Designing a nanobody against a carboxymuconolactone decarboxylase-like protein

The target is a carboxymuconolactone decarboxylase-like domain-containing protein from unclassified Candidatus Rokubacteria.

Target sequence: MSDDRYQVGLGIKRRLFGEGKEHPVPAGHLAEELLRYTDEWVFGHVYTRPGLDLKTRSMLTVAALTVLGKDDYLRRHIQGALHVGVTPEELKEILMQMAFYGGIPCALKGLRIAHEEITAREQARG

Starting nanobody, numbered sequentially along the chain: EVQLVESGGGVVQPGGSLRLSCVASRIDFSDNAMAWYRQTPGNQRDWLATILSDGTAYYADSVKGRFTVSRDNAKNTVYLQMNSLRPEDTALYYCRDWDNGYWGQGTLVTVSS

Structure prediction before any mutation:
Amino acid sequence: MSDDRYQVGLGIKRRLFGEGKEHPVPAGHLAEELLRYTDEWVFGHVYTRPGLDLKTRSMLTVAALTVLGKDDYLRRHIQGALHVGVTPEELKEILMQMAFYGGIPCALKGLRIAHEEITAREQARG
Amino acid sequence: EVQLVESGGGVVQPGGSLRLSCVASRIDFSDNAMAWYRQTPGNQRDWLATILSDGTAYYADSVKGRFTVSRDNAKNTVYLQMNSLRPEDTALYYCRDWDNGYWGQGTLVTVSS
């Protein structure tokens, strides 16, 4: 049973971040088990629930990470949000809104990170 | 009472194909993820595939490329198309409501000469 959730969770991570972008943790790392639990429970349980689609869940995650100030995770989830069809304008609207729940400095930092990722994505496309 | 009923099992030669169906009653599963499992005697049920409410599907490595899960929400039915069957695919096949945990009674698939 838990292996089914883990495998579906990995599939959802590939949908969210792109094929080959799972970024596995090396065996023996202190966080190995916790990262596996995240794959199983966040992605294999919560993200399989029908109430919100993947794009909407990605937008909520970006909002939460902005307010929490978790820059490395925020950057990764902005990359994922763009991959699943969140537009640059939608990202801007999320971050503008979060200024009033997490403070203006967190939103400005989030806007910088989003701008960097939007620019990088546009340059890669061509 | 919620009821999941699998059908379409039978005897088939190696390399053959079968399509399994699972019909739900007393539950509208149009919002639910649905899954297929199989079991051989004395073993745990092995996960095969899950299909989300939007039709997105995920597969165990052992069946990827050979099995296809699909759904017809209007008929409250989920399907498992099994191609290139092998003797090791012989098992009792179950559908499951992924979100609520309900199981069907199973349908037997036998792959032998």
């Amino acid at each position: 049973m838990s292996d089914d959730r883990y495998q579906v969770g990995l599939g959802i991570k590939r949908r969210l971040f792109g094929e080959g972008k799972e970024h596995p943790v090396p065996a023996g790392h202190l966080a190995e088990e916790l990262l596996r639990y995240t794959d199983e429970w966040v992605f294999g349980h919560v993200y399989t629930r029908p109430g919100l689609d993947l794009k909407t869940r990605s937008m909520l995650t970006v909002a939460a990470l902005t307010v929490l100030g978790k820059d490395d995770y925020l950057r990764r989830h902005i990359q994922g949000a763009l991959h699943v069809g969140v537009t640059p304008e939608e990202l801007k609207e999320i971050l503008m809104q979060m200024a009033f729940y997490g403070g203006i400095p967190c939103a400005l930092k989030g806007l910088r990170i989003a701008h960097e990722e939007i620019t990088a994505r546009e340059q890669a496309r061509g | 009472e919620v009821q999941l009923v699998e059908s379409g099992g039978g005897v088939v030669q190696p390399g053959g194909s079968l399509r399994l169906s699972c019909v739900a009653s007393r539950i509208d599963f149009s919002d639910n993820a649905m899954a297929w499992y199989r079991q051989t005697p004395g073993n745990q049920r092995d996960w095969l595939a899950t299909i989300l409410s939007d039709g997105t599907a995920y597969y165990a490595d052992s069946v990827k490329g050979r099995f296809t899960v699909s759904r017809d929400n209007a008929k409250n039915t989920v399907y498992l198309q099994m191609n290139s069957l092998r003797p090791e695919d012989t098992a009792l096949y179950y559908c499951r409501d992924w979100d609520n945990g309900y199981w069907g009674q199973g349908t037997l698939v036998t792959v032998s000469s």

All structures and binding changes here are computed predictions, not laboratory measurements.

What happens with T50->S, D54->S and W98->L in the nanobody? In CDR2, T50 rests on target V8 and D54 grazes target R15, while W98 in CDR3 lies against target D4, R5 and V8 and hydrogen-bonds to R5 and T48. Computed binding goes down sharply, and the starting design remains the incumbent, the best so far. The variant has no reliably predicted placement. Losing the broad tryptophan ring is a plausible cause, though the three replacements cannot be separated.

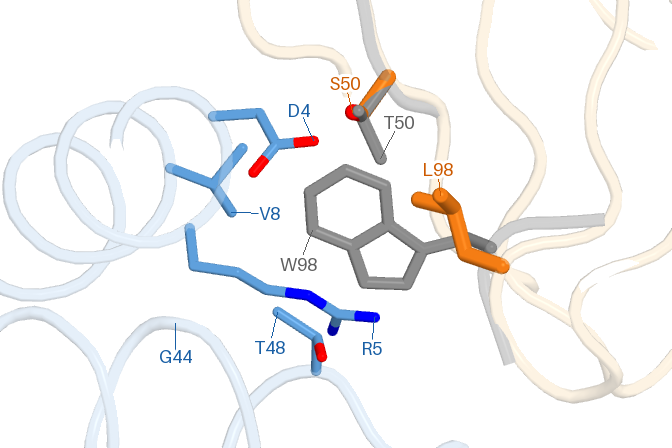
W98->L and T50->S overlaid on the incumbent's pose near target D4, R5, V8 and T48, with old side chains gray, new ones orange and target residues blue. Only one of the repeated predictions is pictured each time, with dashes for its possible hydrogen bonds; the text goes by what most predictions agree on, which may be fewer bonds.

How do L52->S and T56->D fare in CDR2? L52 leans on target T48, and T56 on target R15. The result is a large drop in computed binding, with no trustworthy complex to inspect. Aspartate might be expected to suit an arginine, but any such benefit may be outweighed by losing leucine's nonpolar surface.

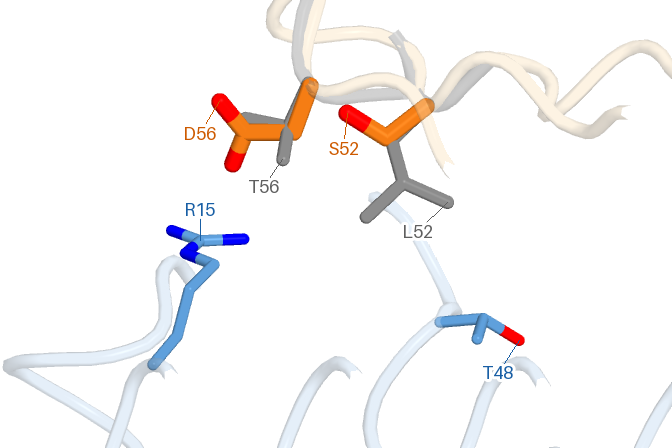
L52->S and T56->D overlaid on the incumbent's pose, with target R15 and T48.

What about Y58->E, W98->H and D99->F? Y58 in CDR2 covers target V8, G11, I12 and R15 and hydrogen-bonds to R15. W98 spans the target's D4, R5, V8 and T48, and its neighbor D99 brushes target T48 and P50. Computed binding falls steeply, and the docking is uncertain. Two large aromatic side chains go at once, and glutamate is probably a poor cover for a largely nonpolar patch.

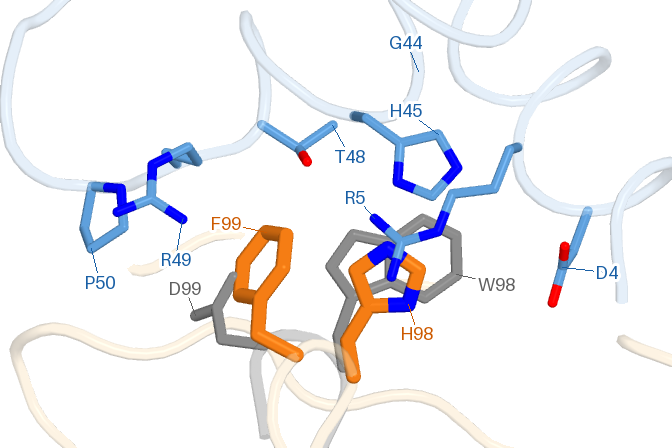
W98->H and D99->F overlaid on the incumbent's pose, with target D4, R5, T48 and P50.

What follows from L52->T with D99->N? Both old residues meet target T48, the leucine firmly and the aspartate lightly. Computed binding goes far down, leaving no dependable pose. Asparagine keeps aspartate's shape, so the shorter, more polar residue at 52 is the likelier culprit.

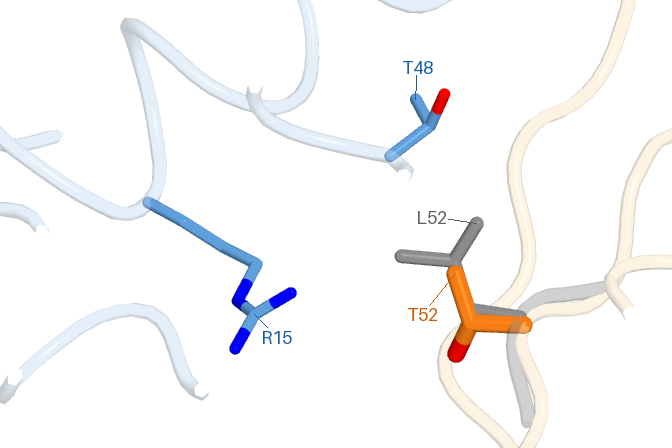
L52->T overlaid on the incumbent's pose, with target R15 and T48.

And if the same two positions, both beside target T48, take L52->S and D99->S? Again computed binding drops a long way, and the nanobody finds no settled position. Every variant so far that shrinks L52 has done badly, which suggests its bulk matters, although each carries a second replacement.

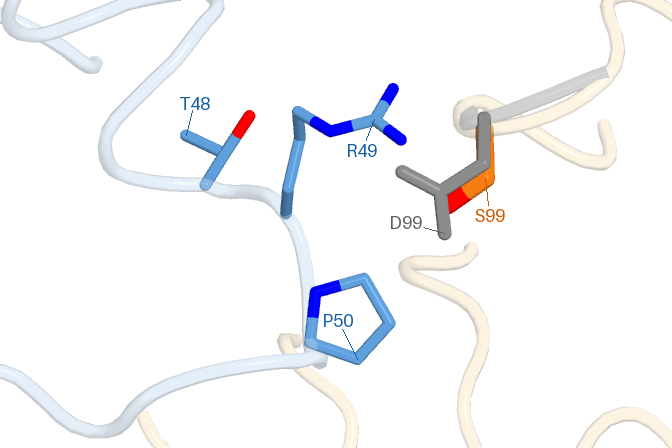
D99->S overlaid on the incumbent's pose, with target T48, R49 and P50.

What does D54->E do alone? The aspartate only skims target R15. Computed binding stays about level, and the incumbent is kept. Glutamate skims R15 too, so the same charge on a longer side chain appears to add nothing.

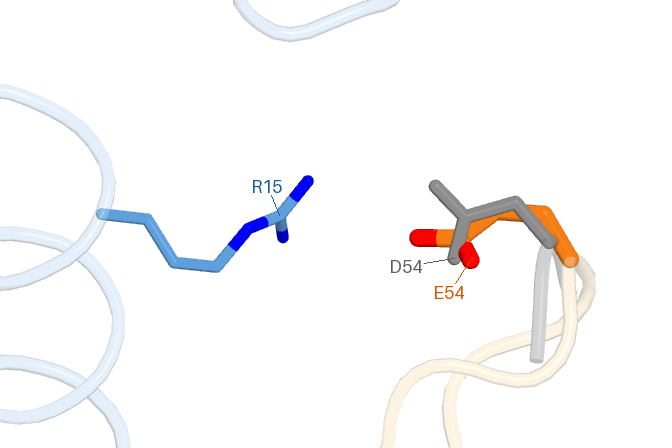
D54->E beside target R15.

How does the nanobody take L52->F with D54->L? L52 sits against target T48, and D54 at the edge of target R15. Computed binding goes down heavily, with no credible arrangement predicted. The ring may be too bulky for leucine's place, or removing a negative charge near R15 may be costly.

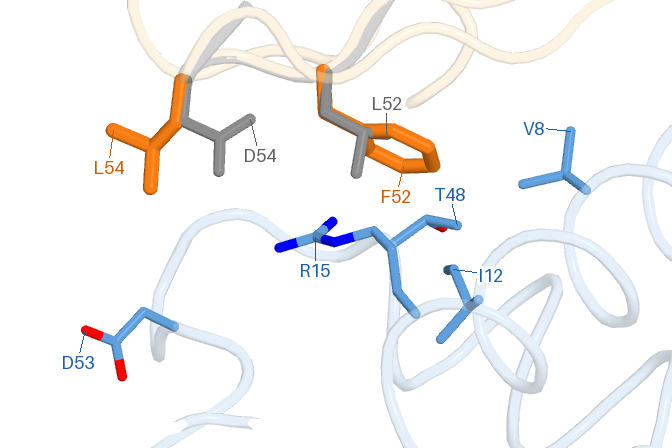
L52->F and D54->L overlaid on the incumbent's pose, with target V8, I12, R15, T48 and D53.

What comes of T56->Q? The threonine lies against target R15. Computed binding goes up, and this variant becomes the incumbent. Glutamine lies against R15 as well, so its own contacts do not explain the gain. The new incumbent does show a salt bridge from nanobody D54 to R15, which may contribute.

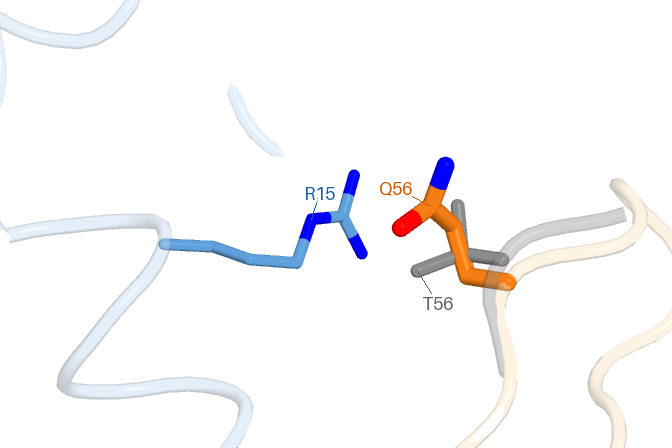
T56->Q beside target R15.

What happens with D31->R and D99->Q? In the incumbent, D31 in CDR1 just reaches target P50, and D99 just reaches target R5. Computed binding rises, and both replacements are carried forward. R31 now rests on P50, while Q99 lightly meets the target's R49 and P50. Longer side chains may reach this loop more easily, but neither replacement can take the credit alone.

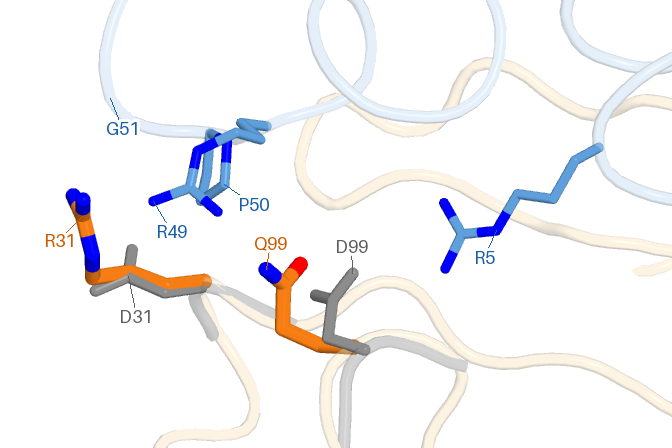
D99->Q and D31->R with target R5, R49, P50 and G51.

How do R31->Y and Q56->R compare? R31 contacts target P50, and Q56 contacts target R15. This step sends computed binding sharply down. Y31 keeps the proline contact, but R56 puts a positive charge next to R15, which loses its salt bridge with nanobody D54 and its hydrogen bond with nanobody Y58. Repulsion between the arginines is the likely reason.

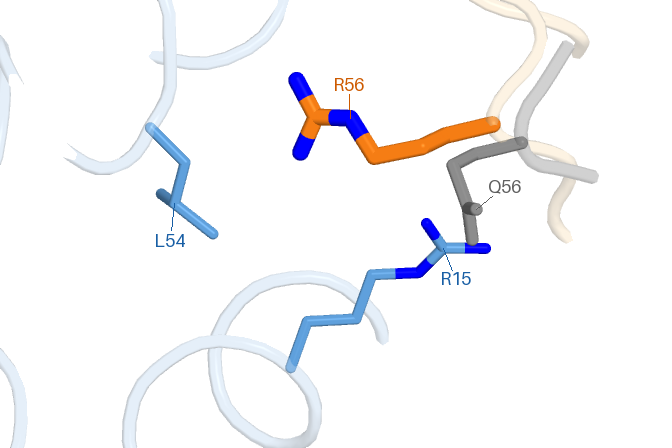
Q56->R with target R15 and L54.

What is the effect of T50->I? In this incumbent, the threonine makes only slight contact with target V8. Computed binding goes down by a wide margin. Isoleucine presses on V8, but nanobody Y58 loses that same valine and W98 loses target D4. The larger side chain seems to gain its contact by displacing its neighbors.

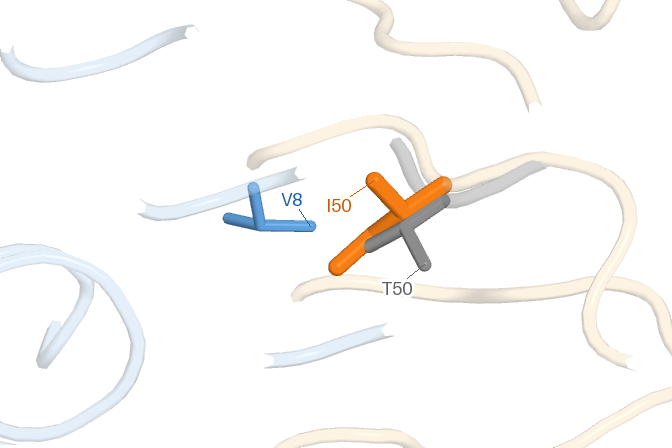
T50->I beside target V8.

What about D54->R, Q56->L and Y58->L together? All three old residues engage target R15, by a salt bridge, close contact and a hydrogen bond respectively, and Y58 also covers target V8 and G11. A steep fall in computed binding follows. R54 turns to target D53 and the backbone of P50, L56 stays on R15, and L58 covers V8, G11 and I12. Nanobody K64 gains a salt bridge to target E19, but W98 loses target D4. Stripping R15 of its polar partners probably accounts for part of the loss.

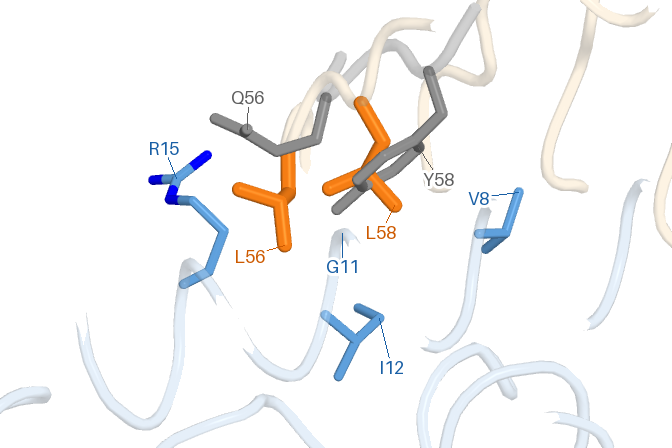
Y58->L and Q56->L with target V8, G11, I12 and R15.

Where do Q56->G and W98->Y lead? Q56 lies along target R15, while W98 contacts target D4, R5, V8 and T48, hydrogen-bonding to D4 and, through its backbone, to R5. Computed binding goes down. Glycine hardly reaches R15, and tyrosine keeps R5 and V8 and bonds to the backbone of target G44, but gives up D4 and T48. Either smaller residue could be responsible.

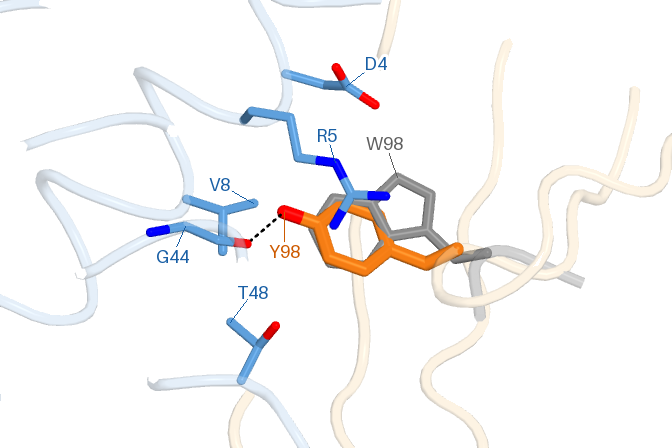
W98->Y with target D4, R5, V8, G44 and T48.

What do A33->G, Q56->A and Y58->F bring? A33 in CDR1 has no lasting contact with the target, Q56 touches target R15, and Y58 covers target V8 and G11 while hydrogen-bonding to R15. Up goes computed binding, and all three replacements enter the incumbent. G33 remains out of contact, A56 still meets R15, and F58 spreads across V8, G11, I12 and R15. Nanobody W98 trades its hydrogen bond to target D4 for one to T48, though it no longer nestles against that residue. Nanobody Q99 bonds to the T48 backbone, and framework Y37 settles against D4. Dropping the hydroxyl may let the ring at 58 sit better on the helix, but this step does not isolate it.

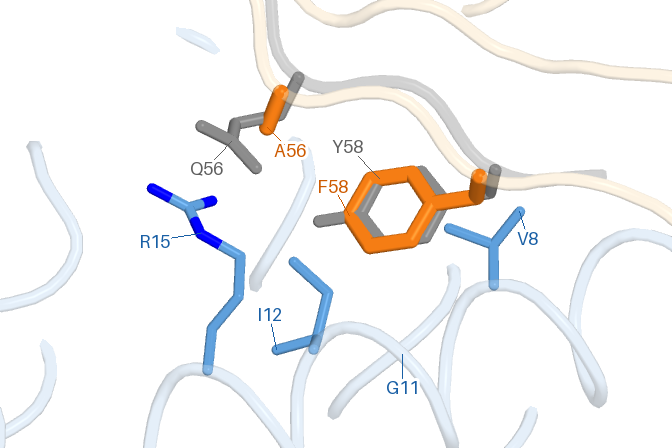
Y58->F and Q56->A with target V8, G11, I12 and R15.

What happens with R31->I, W98->F and Q99->H? R31 brushes target P50 and G51, W98 lies on target D4, R5 and V8, and Q99 rests on P50. Both W98 and Q99 hydrogen-bond to target T48. Computed binding suffers a large drop. I31 and H99 touch P50, and F98 keeps R5 and V8. F98 and H99 still meet T48, but without the hydrogen bonds, and target D4 loses contact with position 98 and its close fit with nanobody Y37. Nonpolar contact seems a poor substitute for those bonds.

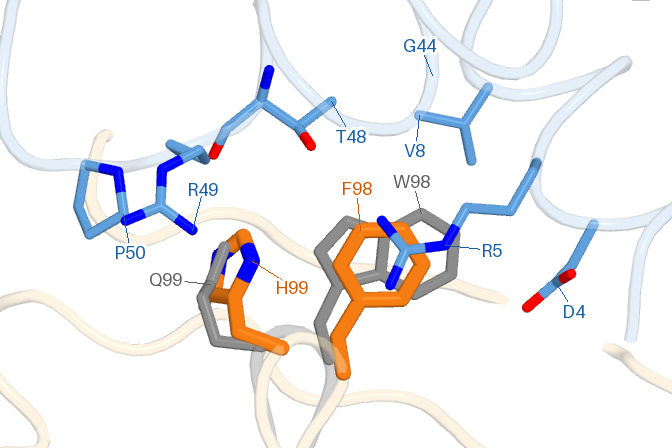
W98->F and Q99->H with target D4, R5, V8, T48 and P50.

What does W98->Y do by itself? The tryptophan covers target D4, R5 and V8, with hydrogen bonds to R5 and T48. Computed binding declines. Tyrosine touches all those residues and adds hydrogen bonds to target R5 and the G44 backbone, but lacks the one to T48. Nanobody R31 moves onto target P50 and K64 leaves the like-charged target R14, yet W47 loses target V8 and F58 loses target R15. Tryptophan's shape may seat the whole interface better, which extra hydrogen bonds do not repay.

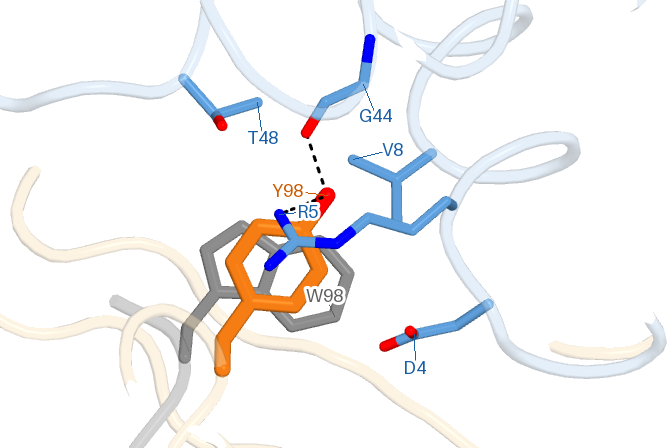
W98->Y with target D4, R5, V8, G44 and T48.

How does T50->S fare alone? Here the threonine sits against target V8. Computed binding goes down markedly. Serine, one methyl group smaller, only grazes the valine. Since isoleucine also does badly, this position appears to need a side chain of threonine's size.

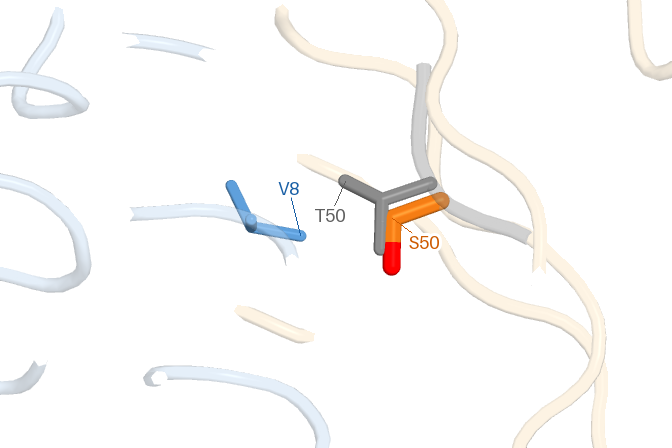
T50->S beside target V8.

The best design overall carries D31->R, A33->G, T56->A, Y58->F and D99->Q. Its computed binding is far above that of the start, and its interface is predicted with confidence.

Final sequence: EVQLVESGGGVVQPGGSLRLSCVASRIDFSRNGMAWYRQTPGNQRDWLATILSDGAAFYADSVKGRFTVSRDNAKNTVYLQMNSLRPEDTALYYCRDWQNGYWGQGTLVTVSS

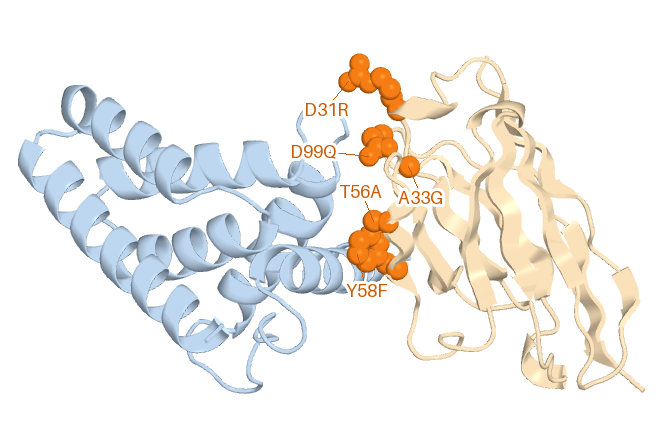
The final complex, with the target pale blue, the nanobody pale orange and side chains that differ from the start as orange spheres.

The predictions favor a binder that covers the target helix from D4 to R15 and reaches across to T48 and P50. They favor tryptophan at nanobody position 98 and threonine at 50, the preferences best supported by single replacements. The untested framework residues Y37 and W47 also meet this helix. Evidence from combined replacements points to phenylalanine at 58 over the nonpolar patch, leucine at 52 against T48, and glutamine at 99 to bond with the T48 backbone. Arginine at 31 and glycine at 33 have less certain roles. Around target R15, the predictions favor an acidic residue at 54 and a neutral one, alanine or glutamine, at 56. They argue against positive charge beside R15, against resizing positions 50 or 52, and against giving up the tryptophan, even for a residue that makes new contacts.